# Designing a minibinder for an XRE family transcriptional regulator

The target is an XRE family transcriptional regulator from Eubacterium.

Target sequence: MQELDHKAIGLRIRRQRTFLNMSRDQLARKIGITPTFLADIELGTKGFSLKSLNYFCNALKMSSDAILYGPREYMGTKYSAILELLERCPKDKGKYAEEILTLFLLSHDPVEEIPEA

Starting binder: NEDEDEDEEEEGVERVPITRDDLLDILIIIAMLFIDVFDVIDHPGENAEIIIEDLKQTIRNLRRSIRRKYDTESEVVRRSLRLLRRLKRELN

Co-folded model of the target and the binder:
């Protein structure tokens, strides 16, 4: 099992919070912690509980893997996350799932990089 | 420090072409929002109004961040922004 890098975790939290235009106070309120404790988490000087991890995932719209281990350069990791989320989507709202899948396929290069052996 | 080639760095947001990795990250956010939006609509609880307003604000903030950072002439960027707008309309 890989050791957790608290500084990298904190940086990813801060980066996502900033991308979503949330202040530290706003995120701290959603997590149920003080802004000072969140600042320590973002600096990597403090850890947090599994309960807080769950709140971070919901507030930041990130998977726990993305928070704990970061983006992986391996192609399958993000693809697997998107496919798993699409499986959880309400089936009677298929037009949204279809558009997400369409955008996923437009980001993908399925046939042009497969050389014939 | 006395050389004359002091180029000023632009401090503001500079729009860039969206990468595949960035789009995949945005799609993960959109998929999670999709789940949360329809969960609150289909299973409203005691806190539904608070959750709805939070989701609306999250979508607004995300759309603003996408428009500030990425080239909006890109088809995938435009479609992502439109998808987020349609999701937000479901909360009305």

All structures and outcomes here are computed predictions rather than experimental measurements.

## Helix 2 and its neighbours

Candidate 1 changes binder Arg20 to Lys, Asp36 to Pro, Phe38 to Tyr and Arg86 to Lys. In the starting design, the first parent, Arg20 hydrogen-bonds to the backbone of target Ser107, Asp36 pairs with target Lys61, and Phe38 and Arg86 touch target Tyr96.

Set against the parent, its predicted affinity comes out far behind. No reliable pose emerges, though proline, lacking a backbone amide hydrogen, may disrupt helix 2.

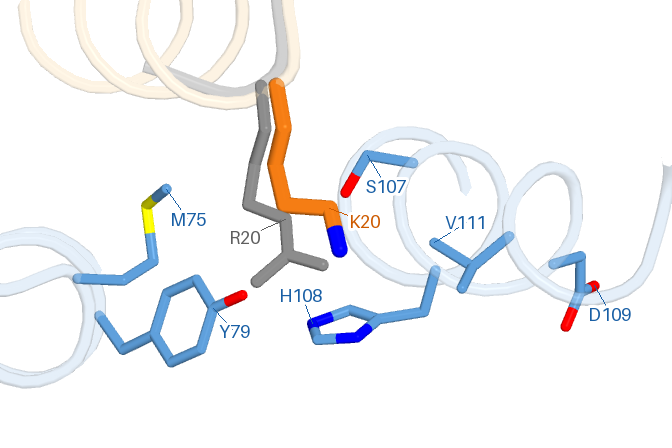
Arg20 to Lys, with the old side chain gray, the new one orange, and target residues including Met75, Ser107 and His108 blue. These views use one predicted model apiece and draw its polar contacts as dashes; the text follows the consensus of the predictions, so the two can differ.

Candidate 2 changes Ile29 to Ser and Ile35 to Tyr. Ile29 rests against target Lys61, and Ile35 against target Leu85, Arg88 and Cys89.

Modelled affinity following these substitutions turns out lower. Both new residues hydrogen-bond to the backbone of the same partners, but binder Met32 loses target Leu85. The added bonds probably fail to repay the disturbed nonpolar packing.

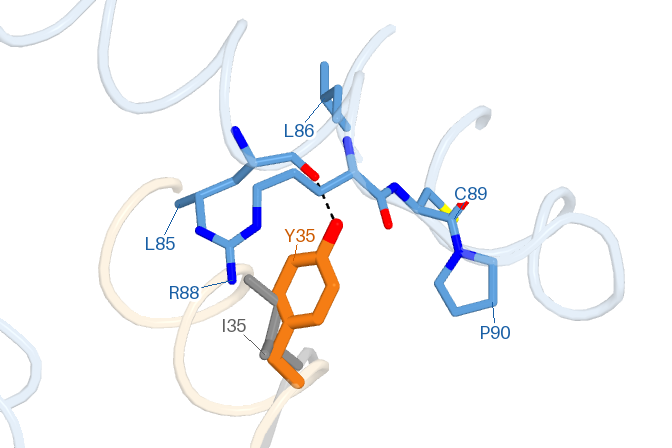
Ile35 to Tyr beside target Leu85, Arg88 and Cys89.

Candidate 3 changes Met32 to Tyr, Phe38 to Tyr and Val76 to Ser. Met32 touches target Lys61, Met62 and Leu85; Phe38, target Lys93 and Tyr96; and Val76, target Leu103 and Leu106.

The binding prediction is essentially no change, and the parent stays. Both tyrosines keep the old partners, while Ser76 trades packing for a hydrogen bond to target Glu112. Position 32 appears to have room for a ring.

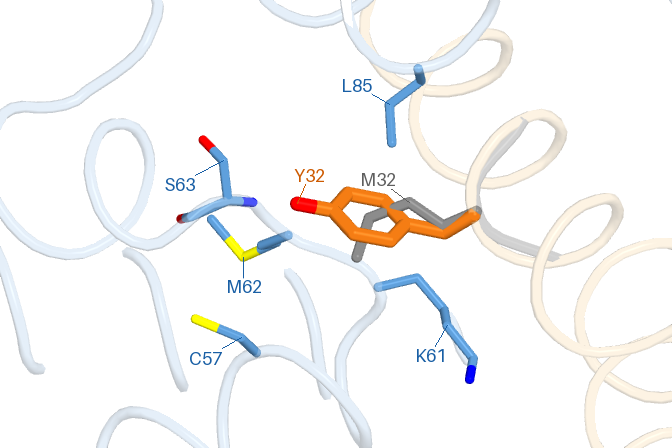
Met32 to Tyr among target Lys61, Met62 and Leu85.

Candidate 4 changes Asp21 to Tyr, Ile28 to Leu and Asp54 to Tyr. The Asp21 backbone hydrogen-bonds to target Lys78, Ile28 meets target Ile82 and Leu85, and Asp54 pairs with target Lys30.

Should the binder carry these substitutions, its affinity is expected to fall sharply. Tyr54 cannot preserve the salt bridge, but without a dependable pose the cause remains open.

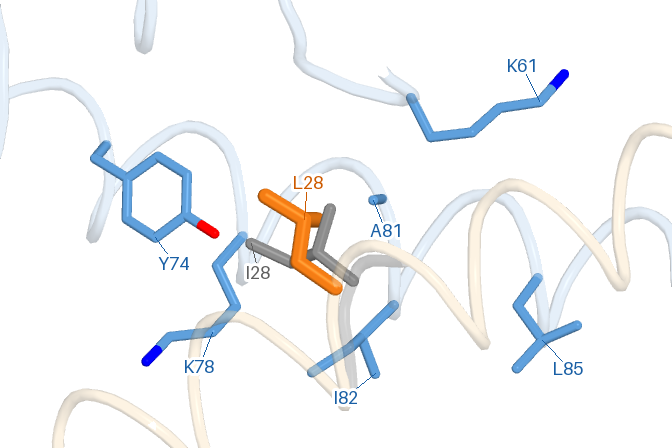
Ile28 to Leu near target Ala81, Ile82 and Leu85.

Candidate 5 changes Asp21 to Gln, Ala31 to Tyr and Ser65 to Gln. Asp21 adjoins target Lys78, Ala31 touches target Leu85, and Ser65 hydrogen-bonds to target Phe19 and Asn21.

The computed effect is unfavorable for binding. The pose is uncertain, although tyrosine may be too large for the space alanine occupies.

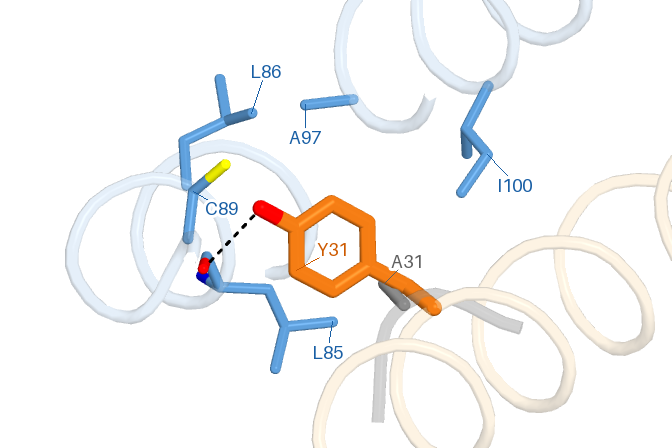
Ala31 to Tyr near target Leu85, Cys89 and Ile100.

Candidate 6 changes Met32 to Lys, Thr58 to Ile and Arg63 to Ile. Met32 lies against target Lys61, Met62 and Leu85, Thr58 grazes target Lys30, and Arg63 has no lasting partner.

Its predicted affinity comes out about even with that of the parent, which is retained. Lys32 keeps target Lys61 and Met62 but loses Leu85, so its hydrocarbon stem may partly stand in for methionine.

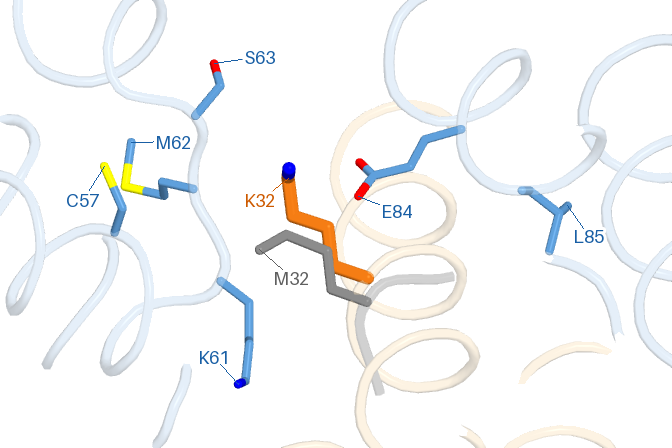
Met32 to Lys beside target Lys61, Met62 and Leu85.

## The surface around target Tyr96

Candidate 7 changes Ile30 to Met, Met32 to Phe, Phe34 to Val and Glu90 to Val. Ile30 touches target Ile100, and Met32 target Lys61, Met62 and Leu85. Phe34 spans a target patch from Cys89 to Ile100, while Glu90 hydrogen-bonds to target Tyr96.

Modelled affinity turns out higher, and this candidate becomes the parent. Phe32 keeps methionine's partners, Val34 covers less surface, and Met30 and Val90 make only glancing contact. Binder Leu27 gains target Ile100, and binder Phe38 gains target Pro90. A smaller residue at 34 may let the helix settle, or the ring at 32 may fit better; neither is isolated here.

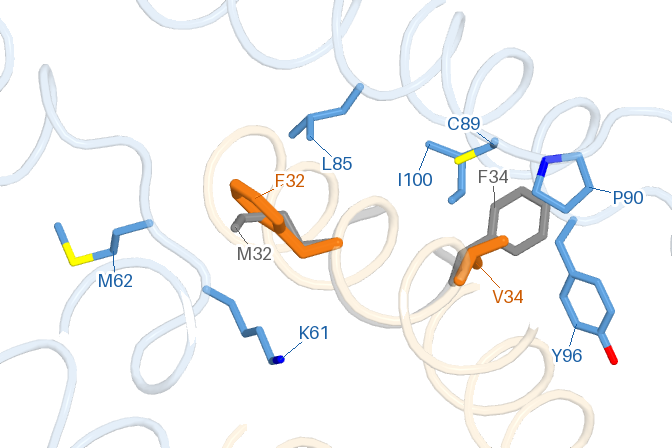
Phe34 to Val and Met32 to Phe with target Lys61, Met62, Leu85, Cys89 and Tyr96.

Candidate 8 changes Met30 to Trp, Ser80 to Phe and Leu87 to Ile. Met30 skims target Ile100 and Leu103, Ser80 skims the same leucine, and Leu87 touches target Tyr96.

The binding prediction is a large loss. Both new rings reach target Ile100, and Trp30 hydrogen-bonds to the backbone of target Tyr96. However, binder Leu27 loses target Leu103, and binder Arg20 its bond to target Ser107. The added bulk plausibly pries neighbouring contacts apart.

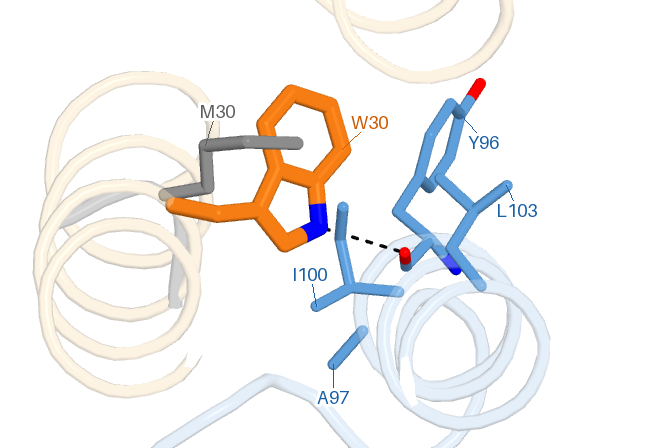
Met30 to Trp near target Tyr96, Ile100 and Leu103.

Candidate 9 changes Met30 to Ile, Phe32 to Asn and Arg86 to Lys. Met30 makes light contact, Phe32 covers target Lys61, Met62 and Leu85, and Arg86 hydrogen-bonds to target Gly94 and Tyr96.

Should the binder carry this set, its affinity is predicted to fall. Ile30 regains target Ile100, but Asn32 misses target Met62 and Lys86 loses arginine's hydrogen bonds. Either loss could account for the decline.

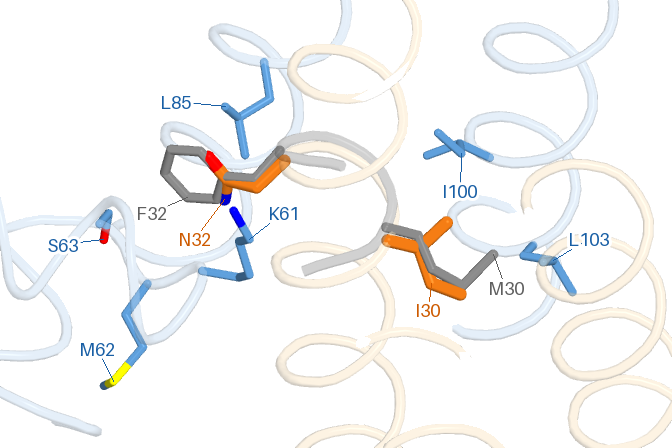
Phe32 to Asn and Met30 to Ile with target Lys61, Met62, Leu85 and Ile100.

Candidate 10 changes Arg63 to Ile, Arg64 to Lys, Arg86 to Lys and Val90 to Pro. Arg63 lacks a regular partner, Arg64 brushes target Asn21, Arg86 bonds to target Gly94 and Tyr96, and Val90 grazes that tyrosine.

The computed effect is strongly unfavorable. Lys86 again loses the hydrogen bonds, and binder Asp42 loses its salt bridge to target Lys93. Proline may also loosen the end of helix 4.

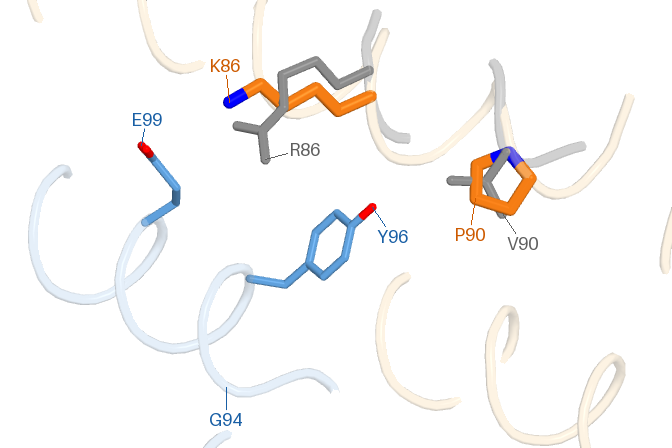
Arg86 to Lys and Val90 to Pro near target Gly94, Tyr96 and Glu99.

## The start of helix 2 and the flanking helices

Candidate 11 changes Ile18 to Tyr, Thr19 to Tyr, Arg20 to Phe and Asp25 to Tyr. The first two are loop residues without steady contacts; Arg20 engages target Ser107 and His108, and Asp25 pairs with target Lys78.

Against the parent, its predicted affinity comes out far behind. The binder shifts, leaving Phe20 without a partner and Tyr25 against target Pro71. The lost polar contacts probably help position helix 2.

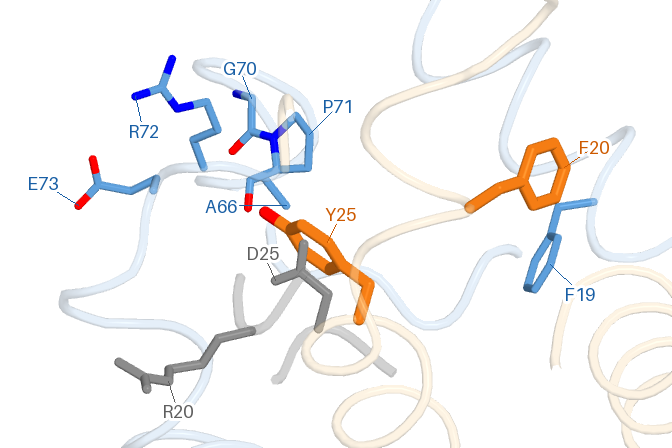
Arg20 to Phe and Asp25 to Tyr, with the old binder overlaid on the new pose, near target Phe19, Pro71 and Arg72.

Candidate 12 changes Met30 to Ile, Leu62 to Lys and Arg79 to Phe. Met30 grazes target Ile100 and Leu103, Leu62 touches target Phe19 and Leu20, and Arg79 lies on target Leu103 while pairing with target Glu99.

Modelled affinity turns out much lower, with no trustworthy pose. Placing lysine's charge against a nonpolar patch is one possible cause.

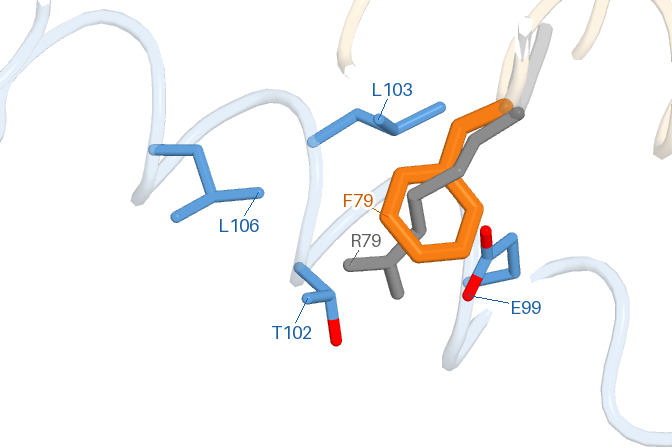
Arg79 to Phe, overlaid on the parent's pose, near target Glu99, Leu103 and Leu106.

Candidate 13 changes Asp21 to Ser, Thr58 to Leu and Glu75 to Arg. The Asp21 backbone bonds to target Lys78, Thr58 brushes target Lys30 and Lys61, and Glu75 has no stable contact.

The binding prediction is a gain, and all three substitutions enter the parent. Ser21 adds a side-chain hydrogen bond to target Lys78 and a backbone bond to target Glu116. Leu58 meets target Leu20 and Lys61, while Arg75 lies on target Leu106 and pairs with target Glu112. Engaging the target's acidic C-terminal tail, helped by removing negative charges, is a likely contributor.

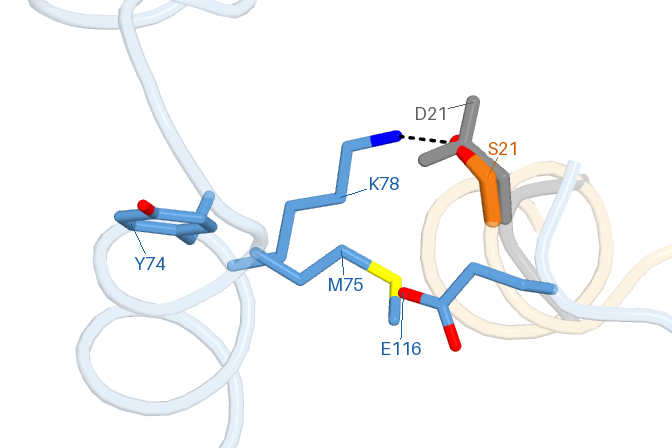
Asp21 to Ser beside target Met75, Lys78 and Glu116.

Candidate 14 changes Arg20 to Glu and Ser21 to Asp. Arg20 now hydrogen-bonds to the target backbone at Ser107, Ile114 and Pro115, and Ser21 to target Lys78 and Glu116.

Should the binder carry both, its affinity is expected to fall. Glu20 bonds to target Tyr79 and Asp21 forms a salt bridge with target Lys78, but both lose the tail, as does binder Thr19. The acidic pair probably repels the tail's glutamates.

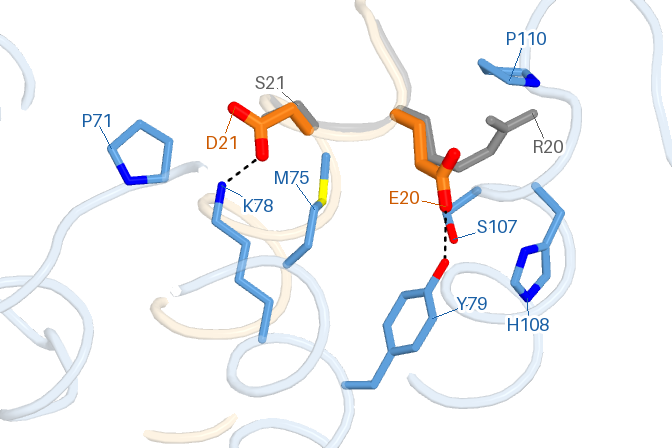
Arg20 to Glu and Ser21 to Asp with target Lys78, Tyr79 and Ser107.

Candidate 15 changes Thr19 to Lys, Arg20 to Thr, Phe32 to Ser and Leu83 to Ile. Thr19 and Arg20 hold the target's tail, Phe32 covers target Lys61, Met62 and Leu85, and Leu83 touches target Tyr96, Glu99 and Ile100.

The computed effect is strongly unfavorable for binding. Lys19 and Thr20 miss the tail, Ser32 keeps only target Lys61, and Ile83 loses target Ile100. Weakening several patches together may explain the size of the drop.

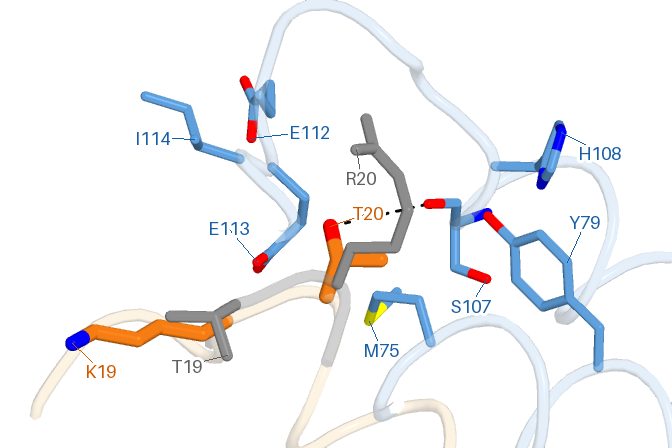
Arg20 to Thr and Thr19 to Lys near target Ser107, His108 and Ile114.

## Around target Glu99 and Lys61

Candidate 16 changes Leu62 to Val and Arg79 to Glu. Leu62 touches target Phe19, while Arg79 pairs with target Glu99 and rests on target Leu103 and Leu106.

Its predicted affinity comes out ahead, making it the parent. Val62 only brushes target Leu20, and Glu79 keeps target Leu103. Binder Arg86 takes over the salt bridge to target Glu99, while binder Met30 and Asn61 gain packing. This rearrangement may outweigh the lost contacts, though neither substitution can be credited alone.

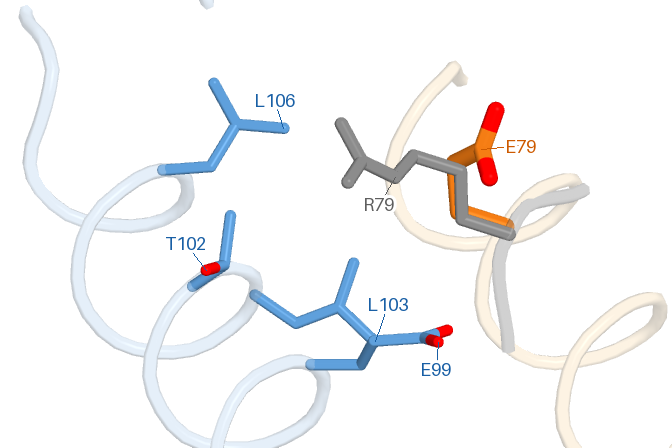
Arg79 to Glu near target Glu99, Leu103 and Leu106.

Candidate 17 changes Phe32 to Lys and Arg86 to Lys. Phe32 contacts target Cys57, Lys61, Met62 and Leu85, and Arg86 engages target Tyr96 and Glu99.

Modelled affinity following this pair turns out lower. Lys86 preserves arginine's contacts, whereas Lys32 loses target Cys57 and brings positive charge beside target Lys61. That points tentatively to position 32.

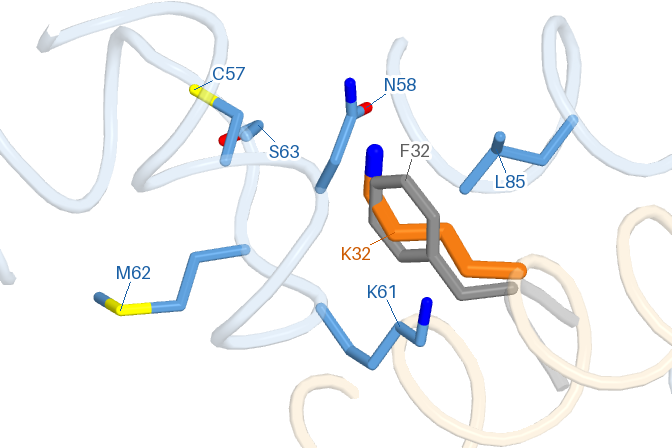
Phe32 to Lys among target Cys57, Lys61, Met62 and Leu85.

## The interface as a whole

The best design is candidate 16, which accumulates the substitutions of candidates 7, 13 and 16. It has a confidently modelled interface and is predicted to bind far better than the starting binder.

Final binder: NEDEDEDEEEEGVERVPITRSDLLDILIIMAFLVIDVFDVIDHPGENAEIIIEDLKQLIRNVRRSIRRKYDTESRVVRESLRLLRRLKRVLN

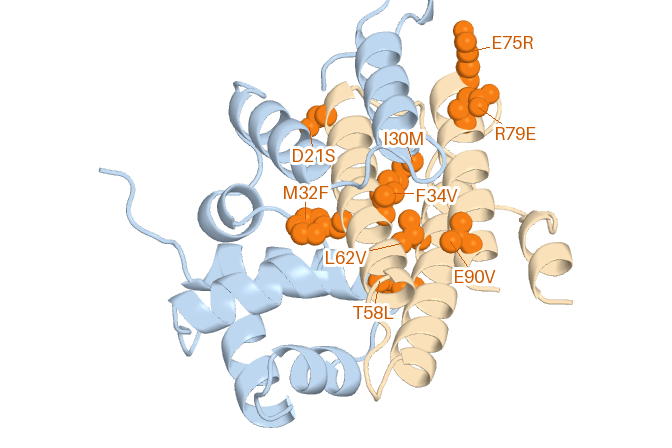
The final complex, with the target pale blue, the binder pale orange and side chains that differ from the start as orange spheres.

The predictions favor a nonpolar face on binder helix 2. Leu24, Leu27, Ile28, Ala31 and Ile35 cover a target surface formed by Ile82, Leu85, Cys89, Ile100 and Phe104. Phenylalanine at binder position 32 and compact valine at 34 suit this face, while binder Phe38, Leu83, Arg86 and Leu87 surround target Tyr96.

At the edges, they favor binder Arg20, a small polar residue at 21 and arginine at 75 to hold the target's tail, with leucine at 58 against target Leu20. Binder aspartates at 25, 36 and 42 pair with target lysines, and binder Arg86 can satisfy target Glu99 without arginine at 79.

The predictions disfavor helical prolines, bulky rings at binder positions 30, 31, 35 and 80, small polar residues at 32, and an acidic pair at 20 and 21. Every candidate replacing Arg20 or Arg86 also loses predicted affinity. Because the substitutions always come in groups, each positional preference remains an inference.